# Side-chain swaps in a minibinder against a bacterial 3'-5' exonuclease

The target, a bacterial 3'-5' exonuclease or possibly one domain of it: MVIKKTIKKEDIKEMPKVLFPGRIHLVQTPWEAEKAVTYLKKYSLLGIDSETRPSFTKGQSHKVALLQVSSEEDCFLFRLNLTGLTLPIISLLESPSVTKVGLSLRDDFMMLHKRAPFEQHSCIELQEYVRMFGIQDKSLQKIYGILFGEKISKSQRLSNWEAEHLTEPQKQYAATDAWACLNIYNRLQELKVTGDYELEPDEPLTNQESLITNP

The starting binder, 68 residues long: EVDEDELEWIIEEKQEEVIEVFAAMQAADDGGSEESRELQAELRQLLRDLAQIKALLERVRARKAARR

Modelled complex:
Amino acid sequence: MVIKKTIKKEDIKEMPKVLFPGRIHLVQTPWEAEKAVTYLKKYSLLGIDSETRPSFTKGQSHKVALLQVSSEEDCFLFRLNLTGLTLPIISLLESPSVTKVGLSLRDDFMMLHKRAPFEQHSCIELQEYVRMFGIQDKSLQKIYGILFGEKISKSQRLSNWEAEHLTEPQKQYAATDAWACLNIYNRLQELKVTGDYELEPDEPLTNQESLITNP
Amino acid sequence: EVDEDELEWIIEEKQEEVIEVFAAMQAADDGGSEESRELQAELRQLLRDLAQIKALLERVRARKAARR
Repeated sequence: MVIKKTIKKEDIKEMPKVLFPGRIHLVQTPWEAEKAVTYLKKYSLLGIDSETRPSFTKGQSHKVALLQVSSEEDCFLFRLNLTGLTLPIISLLESPSVTKVGLSLRDDFMMLHKRAPFEQHSCIELQEYVRMFGIQDKSLQKIYGILFGEKISKSQRLSNWEAEHLTEPQKQYAATDAWACLNIYNRLQELKVTGDYELEPDEPLTNQESLITNP
Repeated sequence: EVDEDELEWIIEEKQEEVIEVFAAMQAADDGGSEESRELQAELRQLLRDLAQIKALLERVRARKAARR
């Protein structure tokens, strides 16, 4: 395949929608969190993301409400506003044997650190990893569109992640975002191994040389 | 925290979801069923969020205009 450097929002709008095809597990108690982490620690590679209730008033802030951790088949939605950032969850984030893949992870960990101190290990930042394949876009929707020709919805962005009951669209959106990070990484690893891709060429140097030589 | 172009994209997608949920509600039973009540809750959430995000977009635009 030819990997594009960038993609337009308009091209993404025409793409078929993608949703996480696996099982979604809502984790709302510390006991459920412990069991979920025990299961997840069997994996060497997981996708992660987080959601925070948006602040619409200057000076207002909220703690991170949701941590999503996804394999290819199961996504766990840890409701941190209900469980807190408990020791089992921290142990997963600190585990050097479980690699966590995500997008803009500095922001996610900044918010998680506001709930409890810990040192994350074995993290892969997709915004940097995709650059090795010539991708210049940084948003999940654009990166996914470049690699898969499918669109990840934004319809649940800036929704209330602290709601007593998450809606089915909220759960599906959150799971899709975390799984998509894993799916992007796995696709790029496959392409790296097979070599079955080409980079989109840079703009011709003659355009820049023309500008330099035209007084 | 979120730029103008991103807010516009989110608004467009939420508006599309509103249309889809409303259509699903009209296809469902007129009341009392769990499916109908869930669709009504989804629509109410989307409309509430959409109103807040539109207000945020207007504040972002006003701040940008004031800096010029």

The binder lays two helices across a site centred on the target loop from K151 to S159. Helix 1 follows that loop and reaches target K9, K13 and K17, meeting a basic surface with largely acidic side chains. Helix 2 covers target F56 and L158 at one end and target T167 and P169 at the other.

Every structure here is predicted, and every change in binding is a computational assessment of those structures, with nothing measured. Each variant is made from the best design so far, called the parent.

1. E1→G removes the side chain from the binder's first residue, which lies in a loop and has no lasting contact with the target. The variant is predicted to bind about as well as the parent. Glycine makes no lasting contact either, and a new hydrogen bond from binder E17 to target S155 brings no evident benefit. The terminal side chain probably contributes little, and the starting design remains the parent.

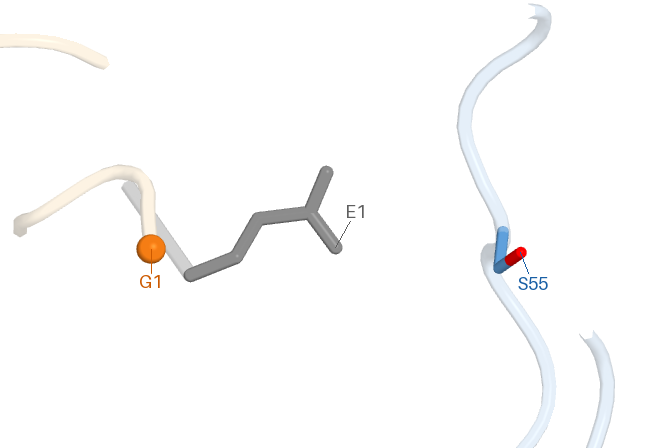
Binder E1→G with target S55, showing the old side chain in gray, the new residue in orange and the target in blue. In every panel, a dashed line is a polar contact in that particular model; the text follows the consensus of the predictions, so the two can differ.

2. E42→D shortens an acidic side chain on helix 2 that rests against target T167 and P169. The computed effect is a tighter hold, and this variant becomes the parent. The aspartate keeps only the contact with P169, so the contacts do not explain the gain. One possibility is that a shorter, less flexible side chain gives up less freedom on binding.

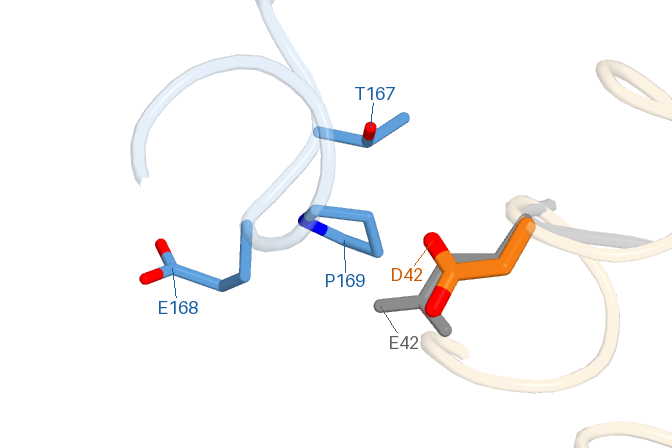
Binder E42→D with target T167, E168 and P169.

3. Q45→Y puts an aromatic ring on helix 2 where glutamine leans on target T167. In the model, this yields a binder that grips less firmly than the parent, and the swap is dropped. Tyrosine meets the same threonine, and a salt bridge gained between binder E12 and target K13 does not rescue the variant. The ring seems to add bulk without finding a new partner.

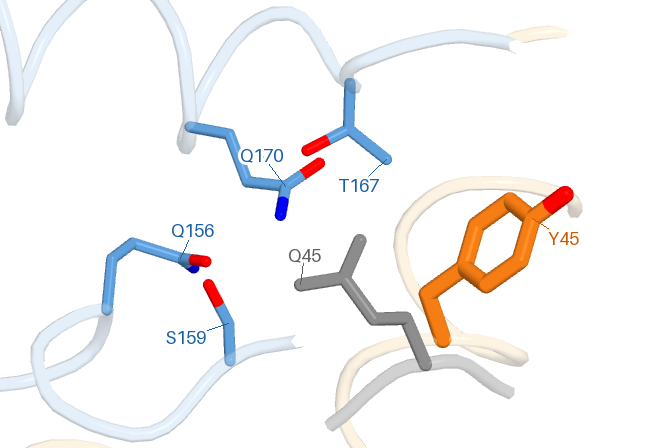
Binder Q45→Y with target Q156, S159, T167 and Q170.

4. E6→Y replaces the helix 1 glutamate that forms salt bridges with target K154 and R157. The variant is predicted to be a far worse binder than the parent and is set aside. It cannot be placed reliably on the target, so there are no new contacts to read. Tyrosine lacks the negative charge, which suggests that pairing with these basic residues helps to anchor the helix.

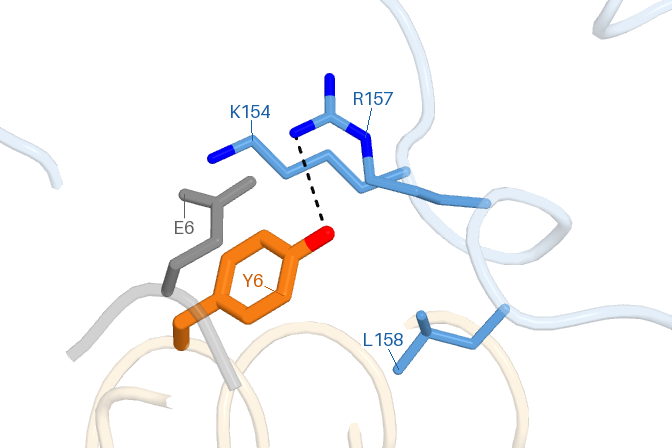
Binder E6→Y with target K154, R157 and L158.

5. E38→N exchanges a helix 2 glutamate, which only grazes target E168, for a shorter neutral amide. On this prediction, binding would be essentially no different, so the parent stays. The asparagine has no persistent partner on the target. Removing an acid near another acid might relieve repulsion, but these two probably meet too loosely for it to matter.

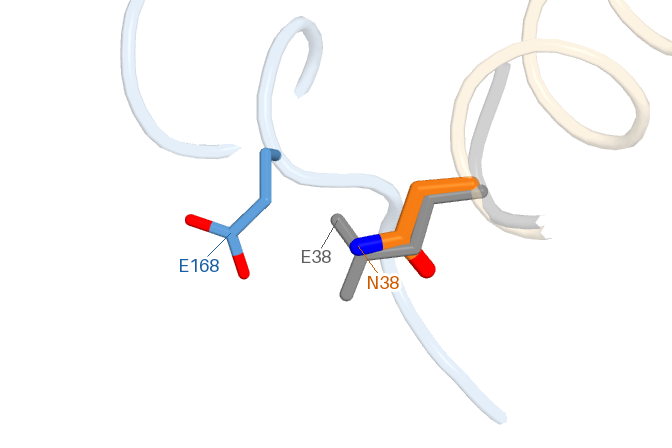
Binder E38→N with target E168.

6. E38→D shortens the same glutamate at the fringe of target E168, this time keeping its charge. The swap is expected to leave the binder about as able to bind as before, and it is not adopted. The aspartate makes no steady contact, and binder E16 loses a salt bridge to target K13 at no apparent cost. With amide and acid behaving alike, position 38 looks peripheral.

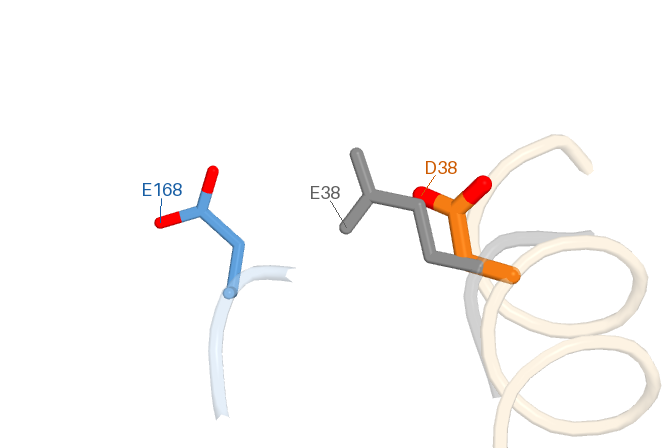
Binder E38→D with target E168.

7. W9→Q/I10→Q makes two hydrophobic residues on helix 1 polar. The tryptophan sits among target K9, I12, Q141, K142 and K154, while the isoleucine lies against target K154, R157 and L158. The modelled hold is far looser, and the pair is discarded. No dependable bound arrangement emerges. Lysine and arginine have long aliphatic stems, so even this charged surface offers nonpolar area, which glutamines probably cover poorly. The loss cannot be apportioned between the two swaps.

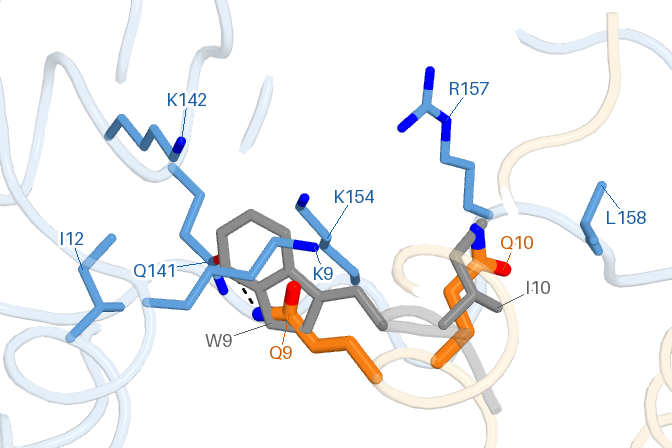
Binder W9→Q/I10→Q with target K9, I12, Q141, K142, K154, R157 and L158.

8. L7→V/D49→E trims a helix 1 leucine that brushes target L158 and lengthens a helix 2 aspartate that rests on target S159. The resulting binder is computed to grip less firmly, so neither swap is kept. Valine has no regular target contact, glutamate still meets S159, and binder E12 gains a salt bridge to target K13. Valine's branching makes it a poorer helix former than leucine, and the longer acid may fit less well, so either could be responsible.

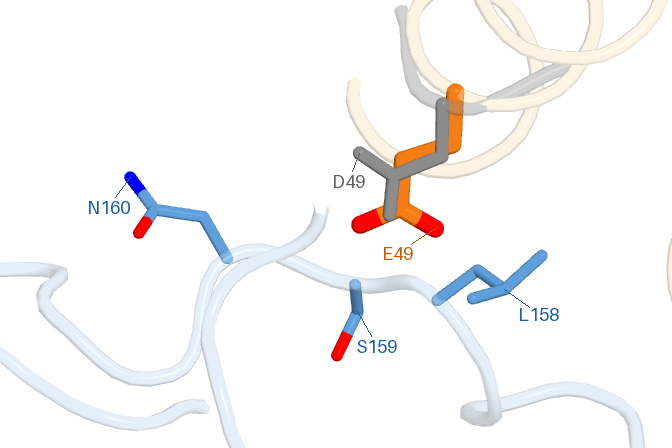
Binder D49→E with target L158, S159 and N160.

9. E6→W/L7→M changes both the glutamate paired with target K154 and R157 and the neighbouring leucine at the edge of target L158. The prediction is a much worse binder, and the parent is retained. The model finds no convincing way to seat this variant. Methionine's share is unknown, but the result echoes variant 4 and fits the idea that an aromatic ring cannot stand in for the acid at position 6.

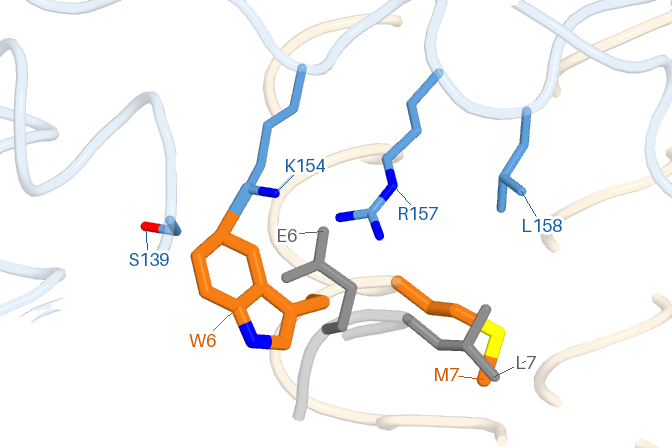
Binder E6→W/L7→M with target S139, K154, R157 and L158.

10. K14→F/D49→K alters both helices. On helix 1, the lysine lies against target S155 and hydrogen-bonds to the backbone of target S155 and R157; on helix 2, the aspartate touches target S159. Predicted binding is far weaker, and both swaps are dropped. The bound geometry is too uncertain to interpret. Phenylalanine's side chain cannot donate a hydrogen bond, and a lysine at 49 brings positive charge toward an already basic loop, so both are plausible causes.

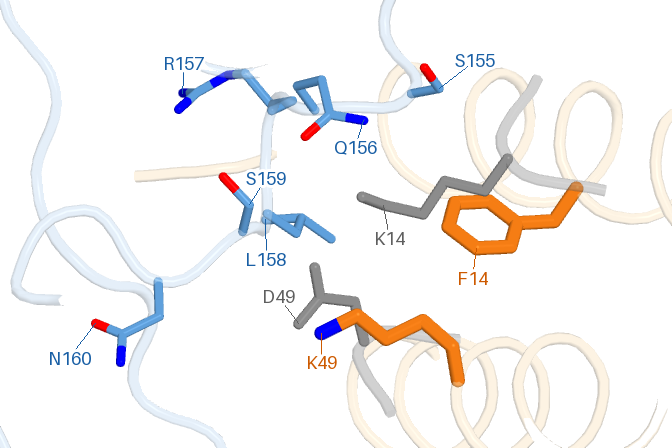
Binder K14→F/D49→K with the target loop from S155 to N160.

11. Q52→F places an aromatic ring on helix 2 where glutamine lies against target F56. The model leaves this binder far less able to bind, and the glutamine stays. The new ring does reach target P54 as well as F56, and binder R59 also settles against F56. However, binder I53 loses its contact with F56, and binder E16 loses a salt bridge to target K151. The added ring may displace packing that serves the interface better.

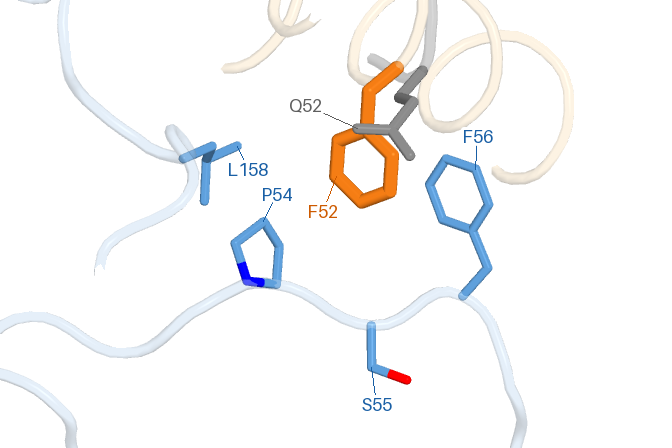
Binder Q52→F with target P54, S55, F56 and L158.

12. E13→D/V21→L makes two conservative swaps on helix 1. The glutamate forms a salt bridge with target K151, hydrogen-bonds to target S153 and the K154 backbone, and lies along K154 and S155; the valine has no steady partner. The predicted hold is tighter, and both swaps pass into the new parent. Aspartate keeps the backbone bond and the packing but gives up the salt bridge and the bond to S153, while leucine reaches target P169. Elsewhere, binder E6 gains packing against target K154 and binder D42 against target T167, whereas binder E16 loses its salt bridge to target K13 and binder R59 its bond to the target F56 backbone. Closer packing may outweigh the lost polar contacts, though neither swap can be credited alone.

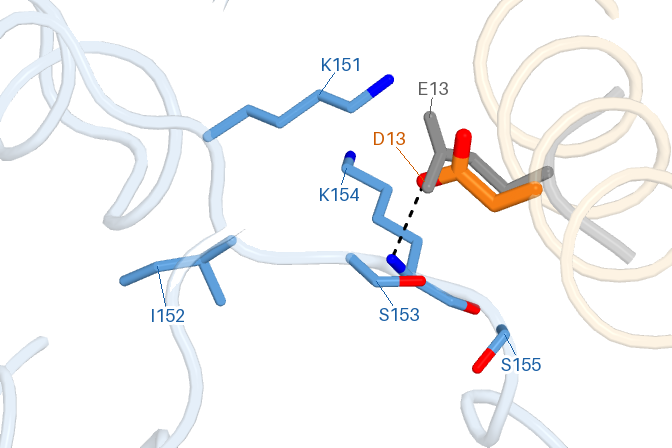
Binder E13→D with target K151, I152, S153, K154 and S155.

13. D13→P/E38→D replaces the helix 1 aspartate that bonds to the target K154 backbone and lies along K154 and S155, and shortens a helix 2 glutamate that now has no stable target contact. This yields a binder modelled to grip far less firmly, so the parent stands. No trustworthy placement is found. Since E38→D makes little difference on the earlier parent in variant 6, proline is the likelier cause: it removes the hydrogen-bonding side chain and, lacking a backbone NH, tends to disrupt a helix.

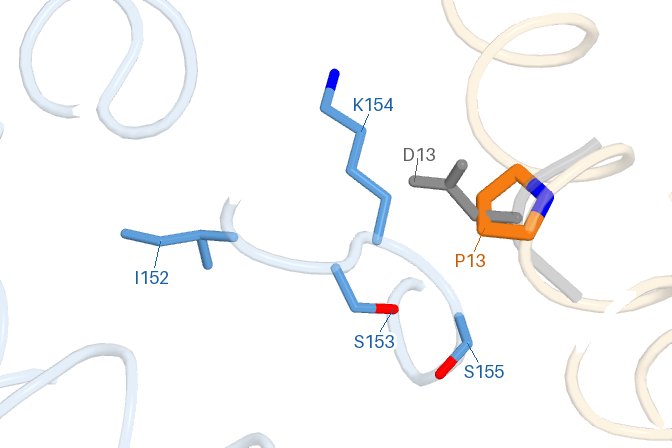
Binder D13→P with target I152, S153, K154 and S155.

14. K14→S/E17→R shortens the helix 1 lysine that bonds to the backbone of target S155 and R157, and reverses a charge one turn along. Binder E17 forms a salt bridge with target K17 and rests on target S155 and P169. The variant is computed to be a far worse binder and is not carried forward. Serine only skims S155, and arginine only skims S155 and P169. Binder L21 comes away from P169, while binder E6 and D13 rearrange their contacts along the target loop. Serine is probably too short to reach the backbone, and arginine may be repelled by target K17, but their effects cannot be separated.

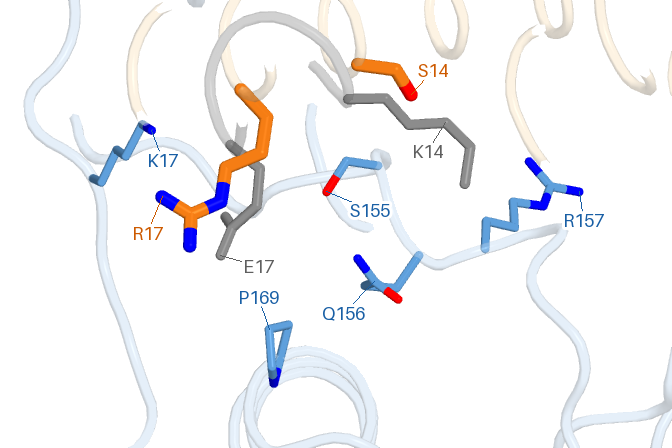
Binder K14→S/E17→R with target K17, S155, Q156, R157 and P169.

15. K14→Q puts a neutral amide in place of that same lysine, with its bonds to the backbone of target S155 and R157. On this prediction, binding would be stronger, and the variant becomes the parent. Glutamine still lies against S155 and bonds to its backbone, though the bond to R157 goes. Binder V2 now meets target L158, and binder E17 gains a hydrogen bond to target Q156. The likely advantage is that glutamine sheds a positive charge beside a basic loop while remaining a long hydrogen-bond donor. Phenylalanine and serine also shed the charge, but neither combines reach with a donor group.

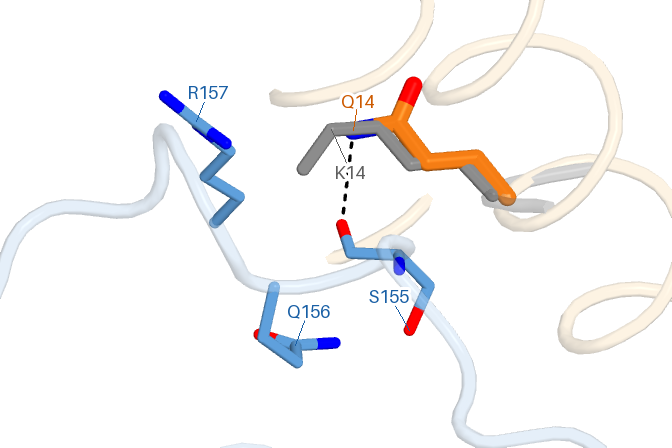
Binder K14→Q with target S155, Q156 and R157.

16. V2→F/I10→W enlarges two hydrophobic residues. The valine, in the binder's N-terminal loop, touches target L158, and the isoleucine on helix 1 fits against target K154, R157 and L158. The pair is expected to leave the binder far less able to bind, and it is discarded. The model cannot settle on a bound position. Two large rings may overcrowd the space around L158, although either one might be enough to do the damage.

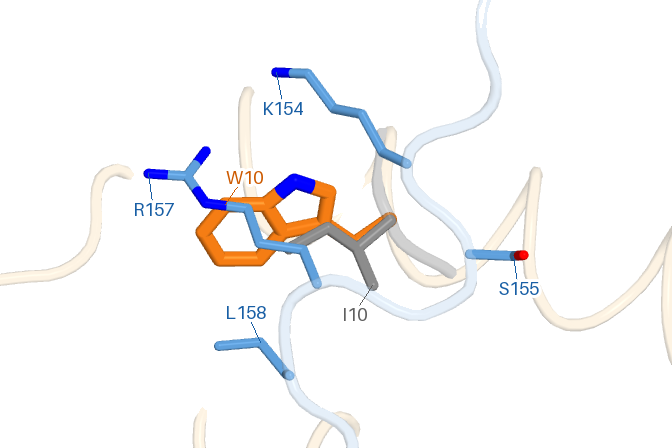
Binder I10→W with target K154, S155, R157 and L158.

The best design overall is variant 15, which carries E13→D/K14→Q/V21→L/E42→D and is predicted to bind far better than the start, with a confidently modelled interface.

Its sequence: EVDEDELEWIIEDQQEEVIELFAAMQAADDGGSEESRELQADLRQLLRDLAQIKALLERVRARKAARR

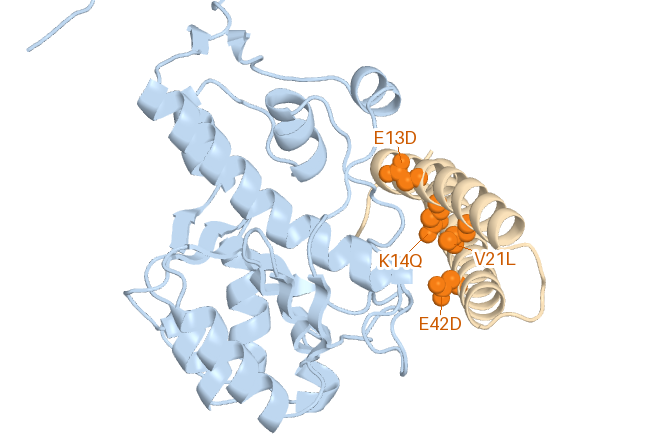
The whole final complex, with the target in pale blue, the binder in pale orange and the side chains changed by E13→D/K14→Q/V21→L/E42→D as orange spheres.

Against this target, the predictions favor an acidic helix 1 with a well-fitted hydrophobic centre. Binder position 6 appears to need an acid to pair with target K154 and R157, and binder E12, E16 and E20 meet further target lysines, though these three are never varied. Binder W9 and I10 cover the nonpolar parts of that basic surface. Along the target loop, the preferred combination is a short acid at binder position 13, a neutral donor long enough to reach the S155 backbone at 14, and glutamate at 17, with leucine at 21 against target P169. On helix 2, the models favor aspartate at 42, glutamines at 45 and 52, and the existing aliphatic I53 and L56 against target F56. Binder positions 1 and 38 tolerate the swaps tried.

The predictions disfavor new aromatic rings at binder positions 6, 45 and 52, and probably proline at 13. With less certainty, because the swaps come in pairs, they also argue against polar residues at 9 and 10, extra bulk at 2 and 10, a tiny or nonpolar side chain at 14, and positive charge at 17 or 49. The computed gains all come from modest changes in length or charge that preserve the binder's hydrogen bonding to the backbone of target K154 and S155.